# Editing a minibinder against ATP synthase subunit delta

The target is ATP synthase subunit delta from Dellaglioa, possibly a single domain of it.

Target sequence: MKLDKATVANRYGEAIFEIAEEQGNIVAFSEELEELRQVFLANPQLSDVLVGAQLNLIEKQGLIKVLLKDASPIIANVIQMVFDYGRMGDMVGIIEEFERLCDVKEKVVHATVTTAIKLDDDQLEKLSAKFAERIGANKIVFNNIIDEKIIGGVVIEANNQIFDGSISSKINKVKRLLANQ

Starting binder: DDDEEEIEEIIEEIEKYFNPEEQAKLKRYLKSGGSPGKLFRVLMQMYPDASPEQRKFIKKMARKLYKRMMKKAQ

Co-folded model of the target and the binder:
């Protein structure tokens, strides 16, 4: 059973990203991989030429040597591996998956959630998912603060904004509306 | 020395997580005087088709091999 190109790109991109993340090298890897991606975009035939039969092995190795120049050891080994196993047609997809994961990482939003009672991990995860969808983030990391004065509901502060869904706030809003009658 | 000891640890882990055909492939590269870079490439070639647990292990080993590649580059 053979994997499709998207799955191959996702798995390689994920693996490379996790290595870069642990080593604190995401920015450096991203810069190297973006330069490589631009080479493939500027030379649309490059992946087909490296995979196909138009060039002999010596000629292909000459092109690979150019791609490897100044590459860090791990990026050089990634390029070499992708070439050796005939997957240069997947190279752009692998890079784009790495870059997508970088974008996802940057969209991790840290927020403060104030509740009357401490939320357990399951409740925090569900709230995180729903709030992330609302604000276009992929993940919300909550710091849960307890304030018994907010009777019920939640108050979320993120990105210099306050999303106040507390019962106390709703009661005060109704009181103000009635007073203006 | 340190290289031999670390390679033996990698072999023990390979025997734990990979079937005999996969083990033979990996050990052949190690016996051919394989460098950390060569072993990294072999493991990563296997990565997309590996089971979820094998992929988790391959990533762990790839990180170790990365450290060795950085040491030899200095």
């Amino acid at each position: 059973m053979k994997l499709d190109k998207a799955t191959v790109a996702n798995r390689y991109g994920e693996a490379i990203f996790e290595i870069a993340e642990e080593q604190g090298n995401i920015v450096a890897f991203s810069e190297e991989l973006e330069e490589l991606r631009q080479v493939f975009l500027a030379n649309p035939q490059l992946s087909d030429v490296l995979v196909g039969a138009q060039l002999n092995l010596i000629e292909k190795q000459g092109l690979i040597k150019v791609l490897l120049k100044d590459a860090s050891p791990i990026i050089a080994n990634v390029i070499q591996m992708v070439f050796d196993y005939g997957r240069m047609g997947d190279m752009v997809g692998i890079i784009e998956e790495f870059e997508r994961l970088c974008d996802v990482k940057e969209k991790v939003v840290h927020a403060t959630v104030t509740t009357a009672i401490k939320l357990d991990d399951d409740q925090l995860e569900k709230l995180s998912a729903k709030f992330a969808e609302r604000i276009g983030a992929n993940k919300i990391v909550f710091n849960n603060i307890i304030d018994e004065k907010i009777i019920g509901g939640v108050v979320i502060e993120a990105n210099n904004q306050i999303f106040d869904g507390s019962i106390s706030s709703k009661i005060n809003k109704v009181k103000r509306l009635l007073a203006n009658q | 020395d340190d290289d031999e000891e670390e390679i033996e640890e990698i072999i023990e882990e390979i025997e734990k997580y990979f079937n005999p055909e996969e083990q033979a492939k990996l050990k052949r590269y190690l016996k051919s005087g394989g460098s950390p870079g060569k072993l990294f490439r072999v493991l990563m070639q296997m990565y997309p088709d590996a089971s979820p647990e094998q992929r988790k292990f391959i990533k762990k080993m790839a990180r170790k091999l990365y450290k060795r590649m950085m040491k030899k580059a200095q």

All structures and binding effects here are computed, not measured.

## Mutant 1

Problem: Binder Y29 has no steady target contact, Y47 touches target R11 and A15 and hydrogen-bonds to E14, and P48 meets target R11 and Y12. What does Y29->F/Y47->Q/P48->A do?

Solution: It is predicted to bind worse than the start, with no reliable pose. Removing two rings from the interface may cost packing.

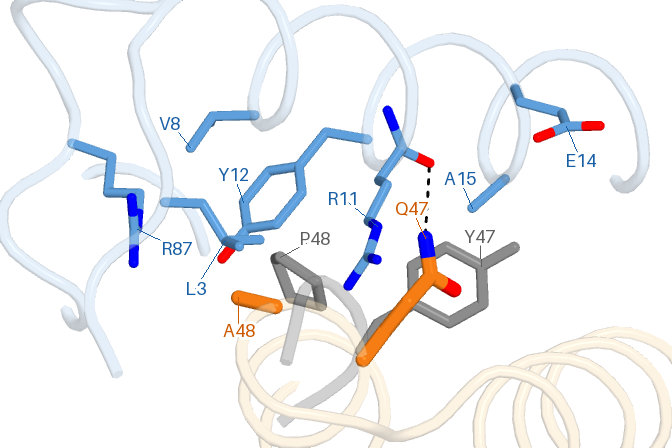
Binder Y47->Q/P48->A near target R11, Y12, E14 and A15, with old side chains gray, new ones orange and target residues blue. Dashes in these pictures mark polar contacts in a single prediction; only those that persist from model to model count as bonds in the text.

## Mutant 2

Problem: Binder F40 rests on target I74, N77 and V78, R41 hydrogen-bonds to target N77, and A62 grazes target I19. How does F40->W/R41->L/A62->E fare?

Solution: The calculation disfavors it and cannot place it confidently. Tryptophan may crowd its site, and leucine cannot make arginine's hydrogen bond.

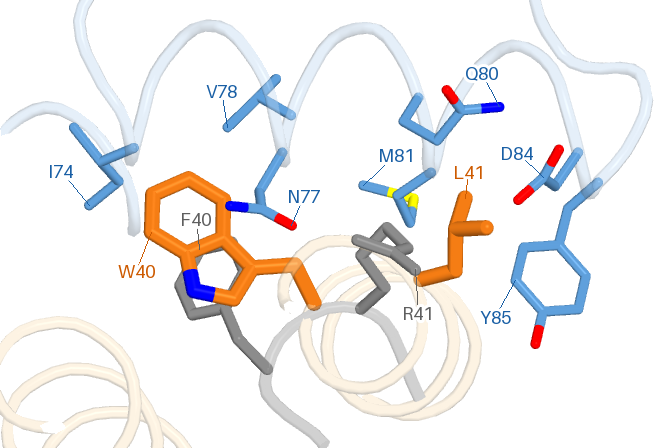
Binder F40->W/R41->L overlaid on the earlier pose, near target I74, N77 and M81.

## Mutant 3

Problem: Binder K59 forms a salt bridge with target E18, while M69 brushes target P73 and N77. What follows from K59->H/M69->L?

Solution: These edits are expected to hurt, and the pose is uncertain. Histidine, shorter and mostly neutral, probably replaces the salt bridge poorly.

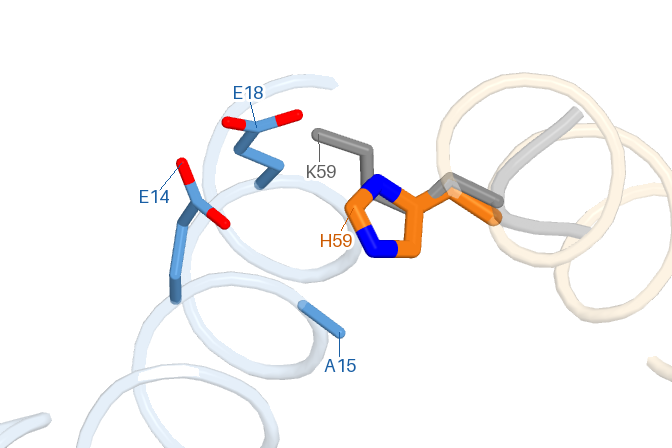
Binder K59->H overlaid on the earlier pose, near target E14, A15 and E18.

## Mutant 4

Problem: Binder P36 makes no lasting contact. M44, in helix 3, touches target Y12 and M81, with a backbone hydrogen bond to Y12. What about P36->E/M44->V?

Solution: The pair is predicted to stabilize the complex and is carried forward. Binder E36 stays unengaged, V44 retains only target M81, and Y47 switches its hydrogen bond from target E14 to E18. These contacts do not clearly explain the gain.

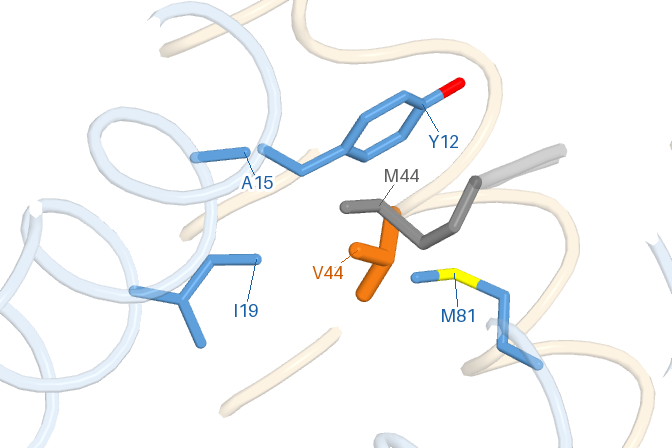
Binder M44->V near target Y12, A15, I19 and M81.

## Mutant 5

Problem: Binder Q23 lies away from the interface, and V44 touches target M81. How does Q23->S/V44->I compare with the best design so far?

Solution: It is predicted to bind better and is kept. Binder I44 still touches target M81, now joined by Q45, and binder Y66 gains a hydrogen bond to target N25. The extra carbon may improve nonpolar packing, though neither edit is tested alone.

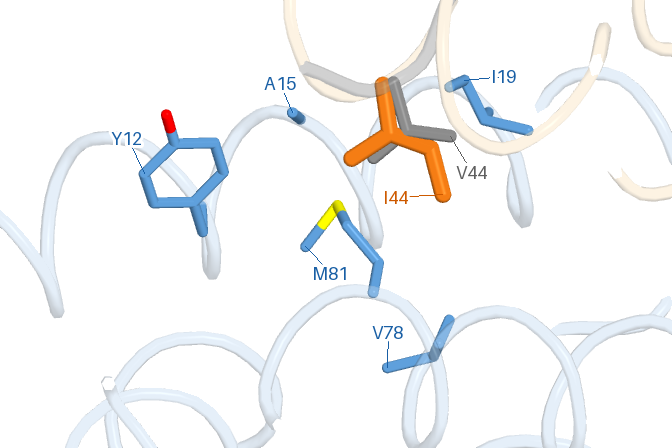
Binder V44->I near target Y12, I19, V78 and M81.

## Mutant 6

Problem: Binder G37 grazes target N77, and A62 grazes target I19 and Q23. Y66 lies against target Q23, F29 and I74 and hydrogen-bonds to N25. What does G37->W/A62->G/Y66->W do?

Solution: The calculation strongly disfavors it, giving no dependable pose. Two tryptophans may overcrowd the interface, while glycine may loosen helix 4.

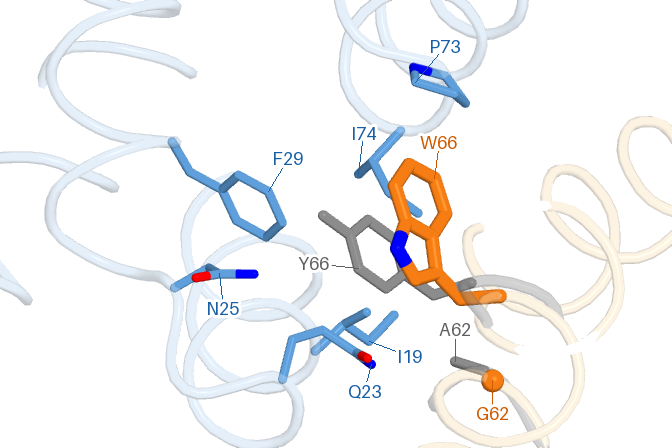
Binder A62->G/Y66->W overlaid on the earlier pose, near target I19, Q23, F29 and I74.

## Mutant 7

Problem: Binder R41 and Q45 hydrogen-bond to target N77 and Y12 respectively, and R55 pairs with target E14 and E18. What is the effect of R41->L/Q45->D/R55->Y?

Solution: Much worse binding is predicted, without a settled pose. Removing two positive charges and adding a negative one probably suits this acidic surface badly.

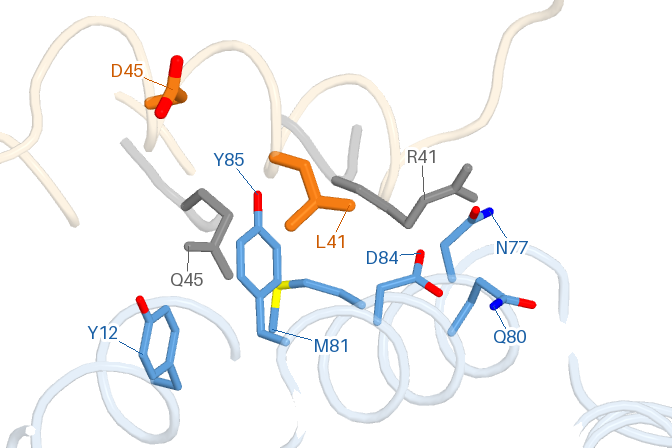
Binder R41->L/Q45->D overlaid on the earlier pose, near target Y12, N77, M81 and D84.

## Mutant 8

Problem: Binder I44 touches target M81, whereas D1 and M46 have no steady contact. How does D1->S/I44->T/M46->I fare?

Solution: It is predicted to destabilize the complex greatly, and its placement is unreliable. Threonine's hydroxyl may be unwelcome where nonpolar methionine, valine and isoleucine are accommodated.

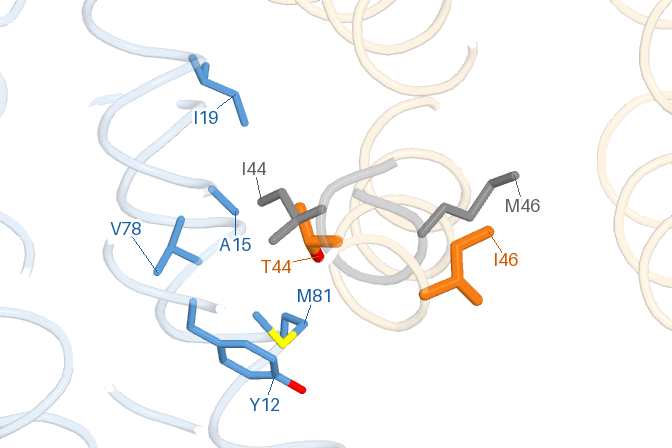
Binder I44->T/M46->I with target Y12, I19, V78 and M81.

## Mutant 9

Problem: Binder P48 sits against target R11, Y12 and A15, and Y66 contacts target Q23, N25, F29 and I74. What happens with P48->I/Y66->F?

Solution: The pair is expected to hurt badly, and no trustworthy pose emerges. Phenylalanine cannot hydrogen-bond to target N25, which may matter in this particular arrangement.

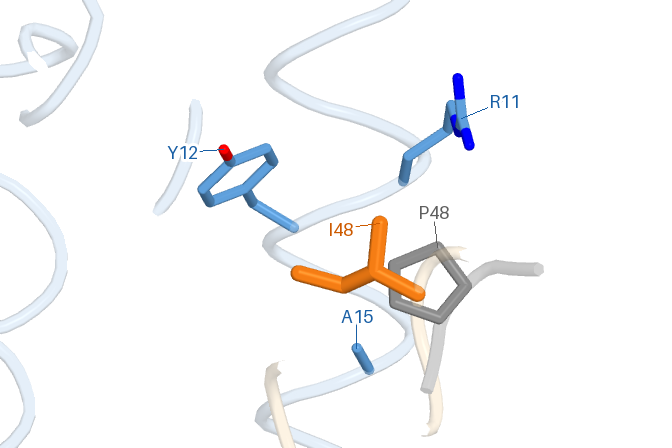
Binder P48->I near target R11, Y12 and A15.

## Mutant 10

Problem: Binder P48 touches target R11, Y12 and A15, while K59 lies along target E18 and E22. Does P48->Y/K59->R help or hurt?

Solution: It is strongly disfavored by the calculation, with the pose left uncertain. Arginine preserves the charge, so tyrosine's bulk is the likelier, though unproven, cause.

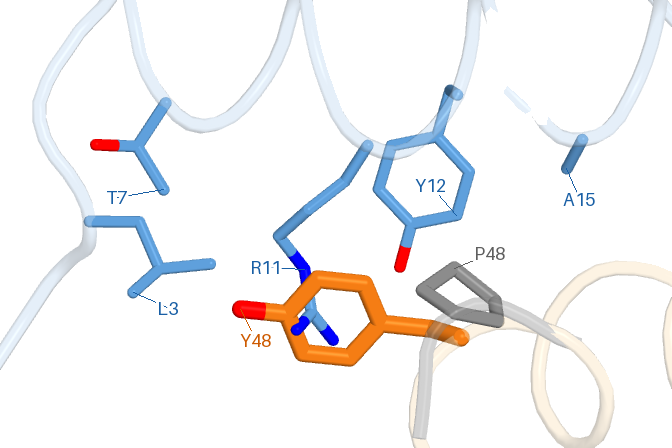
Binder P48->Y overlaid on the earlier pose, near target R11, Y12 and A15.

## Mutant 11

Problem: Binder I44 touches target M81, P48 touches target R11, Y12 and A15, and M70 touches target P73. What does I44->V/P48->I/M70->R do?

Solution: This mutant is predicted to bind better and becomes the best design so far. The pose shifts. Binder V44 now nestles among target A15, I16, I19 and M81, and F40 trades target I74 and N77 for I16 and F29. Binder I48 touches target Y12 and makes a backbone hydrogen bond to R11. Binder R70 and E36 both hydrogen-bond to target Q23, R70 through that residue's backbone.

Fuller nonpolar packing plausibly explains the gain. Since I48 also appears in mutant 9, and V44 is the residue replaced in mutant 5, their worth seems to depend on context.

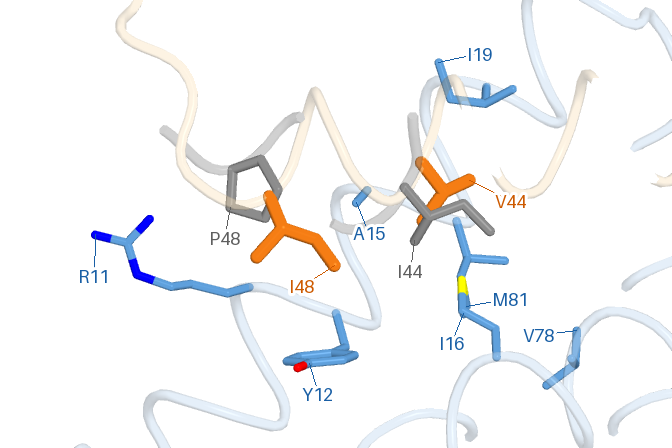
Binder I44->V/P48->I near target Y12, A15, I16, I19 and M81.

## Mutant 12

Problem: Binder Y47 covers target E14, A15 and E18. K59 forms salt bridges with target E18 and E22, and R63 with E22. How does Y47->K/K59->N/R63->K fare?

Solution: The calculation disfavors it heavily. Binder K47 pairs with target E18, but N59 forms no salt bridge and K63 only grazes target E22. The new ion pair probably cannot repay those losses.

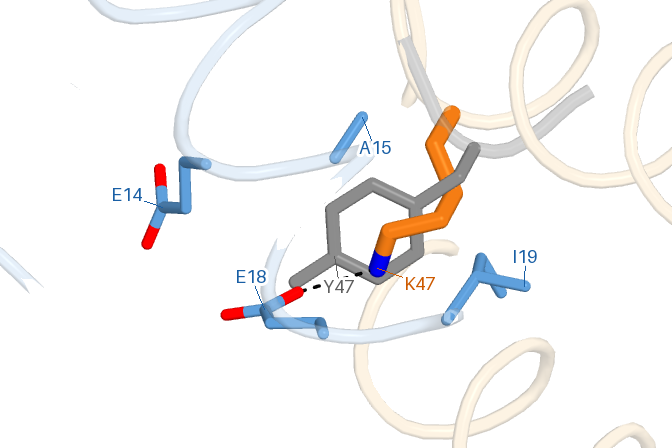
Binder Y47->K near target E14, A15, E18 and I19.

## Mutant 13

Problem: Binder F40 contacts target I16, I19 and F29, Y47 covers target E14, A15 and E18, and R55 pairs with target E14 near R11. What about F40->L/Y47->R/R55->L?

Solution: It is predicted to bind far worse and cannot be placed reliably. Losing two aromatic rings and the salt bridge at 55 could each contribute.

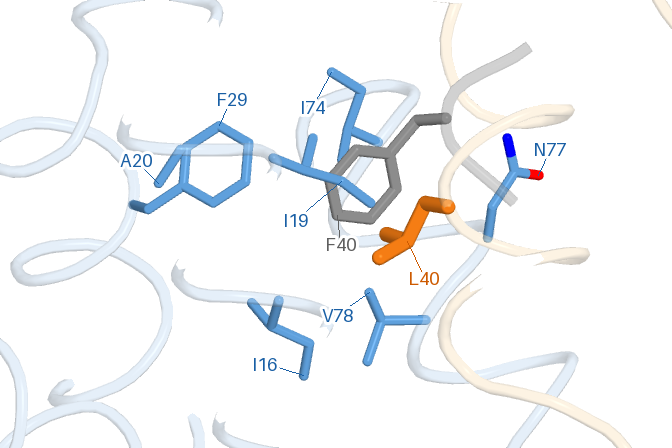
Binder F40->L near target I16, I19, F29 and I74.

## Mutant 14

Problem: Binder Q45 touches target Y85, R55 pairs with target E14 but lies near the like-charged R11, and Y66 touches target Q23. What follows from Q45->E/R55->K/Y66->F?

Solution: The calculation favors these edits, and they are carried forward. Binder E45 hydrogen-bonds to target Y85 and reaches M81. K55 keeps the salt bridge without closely approaching target R11, perhaps easing repulsion. Binder F66 adds target I19, and F40 gains target A20 and I74, although R41 loses target N77.

Unlike in mutant 9, the tyrosine at 66 has no hydrogen bond to give up, which may explain why phenylalanine is tolerated.

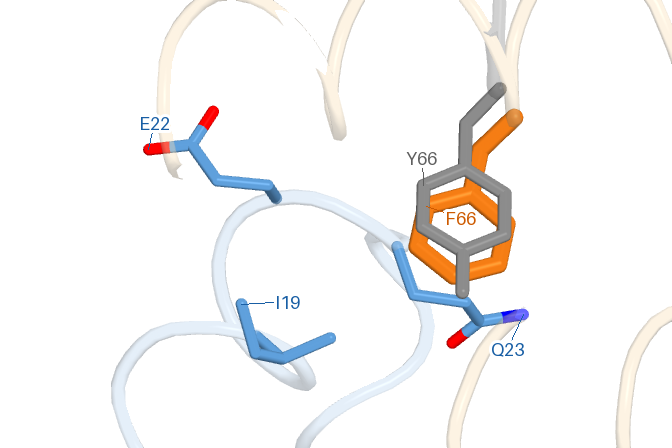
Binder Y66->F near target I19, E22 and Q23.

## Mutant 15

Problem: Binder K38 brushes target N77, I48 rests on target Y12, and I58 brushes target I19. What does K38->N/I48->W/I58->L do?

Solution: Marked destabilization is predicted, with no dependable pose. Together with mutant 10, this suggests that position 48 has little room for aromatics.

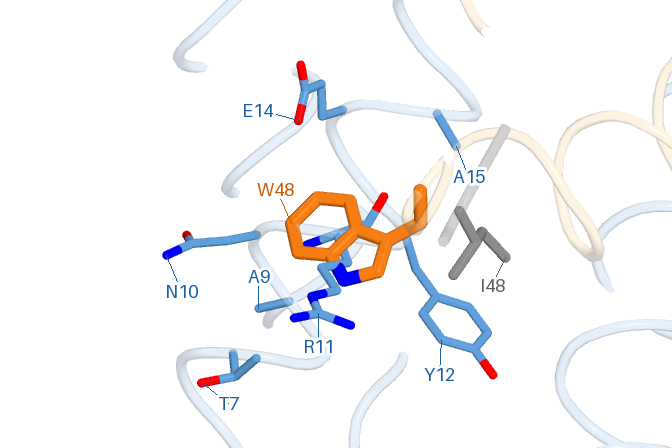
Binder I48->W overlaid on the earlier pose, near target R11, Y12 and A15.

## Mutant 16

Problem: Binder Y47 hydrogen-bonds to target E14, K55 forms a salt bridge with that same residue, and F66 touches target I19 and Q23. How does Y47->W/K55->Y/F66->Y fare?

Solution: It is expected to hurt considerably, and its pose is unresolved. Replacing both partners of target E14 with bulkier, uncharged residues is a plausible cause.

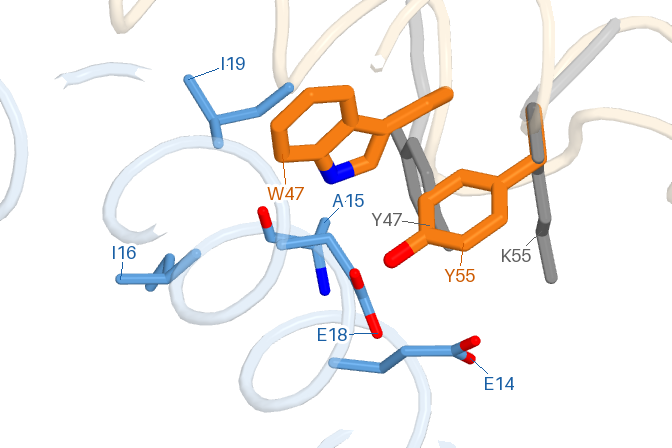
Binder Y47->W/K55->Y overlaid on the earlier pose, near target E14, A15 and E18.

## Mutant 17

Problem: Binder E12 in helix 1, N19 in a loop and M61 in helix 4 all lack steady target contacts. What is the effect of E12->R/N19->T/M61->L?

Solution: Better binding is predicted, and the edits are kept. None of the new residues engages the target, so contacts offer no explanation. An effect on the binder's fold or overall charge is possible.

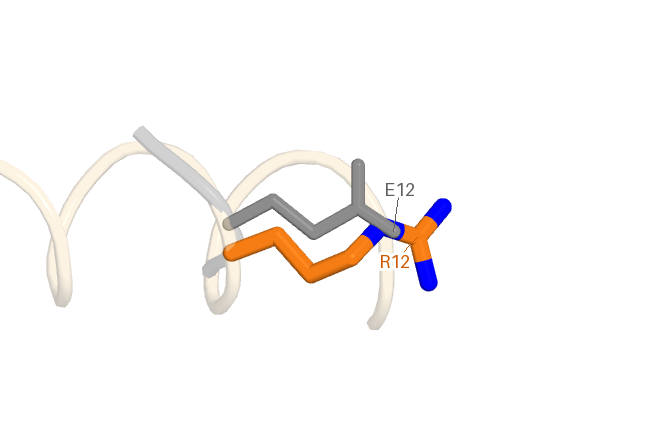
Binder E12->R, with no target residue close enough to draw.

## Mutant 18

Problem: Binder S35, in a loop, has no steady contact, while R41 touches target M81 and pairs with D84. What does S35->E/R41->K do?

Solution: It is predicted to bind much worse. Binder E35 stays unengaged, and K41 keeps both contacts while adding target N77. Elsewhere, binder Y47 loses its hydrogen bond to target E14, and K59 its salt bridge to target E21. A subtle repositioning may be responsible, but local contacts do not explain so large a drop.

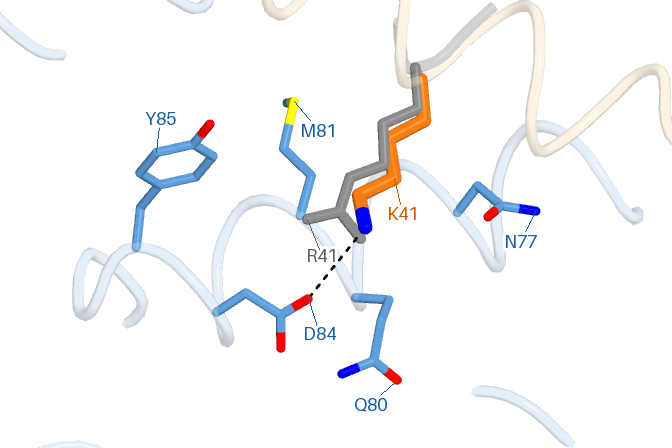
Binder R41->K near target N77, M81 and D84.

## What the predictions favor

Mutant 17 is the best design overall, with a confidently modelled interface and far better predicted binding than the start.

Final binder: DDDEEEIEEIIREIEKYFTPEESAKLKRYLKSGGSEGKLFRVLVEMYIDASPEQKKFIKKLARKLFKRMRKKAQ

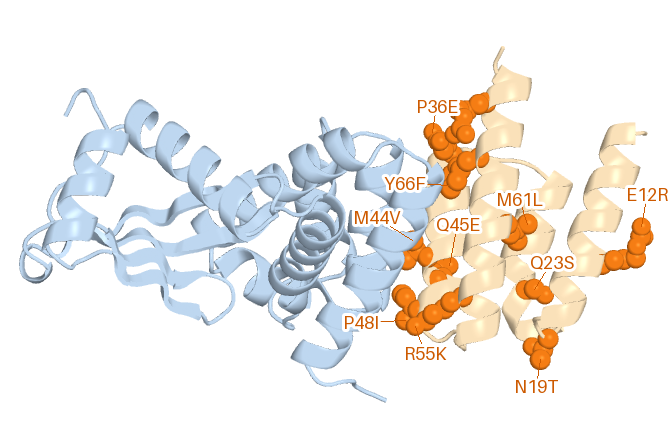
The final complex, with the target pale blue, the binder pale orange and side chains differing from the start as orange spheres.

The predictions favor a nonpolar center on binder helix 3. Phenylalanine at 40 contacts target I16, I19, A20, F29, I74 and V78, while compact valine at 44 fits among target A15, I16, I19 and M81. Binder L43 and, from helix 4, F66 add cover over target I19, and I48 rests on target Y12.

Around this center, they favor complementary charges and hydrogen bonds. Binder K55, K59 and R63 meet the target's acidic strip of E14, E18, E21 and E22. Binder R41 pairs with target D84, and D49 with target R11. Binder Y47 hydrogen-bonds to target E14, E45 to target Y85, and E36 and R70 to target Q23.

Disfavored mutants include those with large aromatics at binder position 48, threonine at 44, neutral residues at 55 or 59, or any tested replacement of F40, R41 or Y47. Every mutant combines edits, so these cautions are inferences, and positions 44, 48 and 66 suggest that a side chain's value depends on its neighbors and the pose.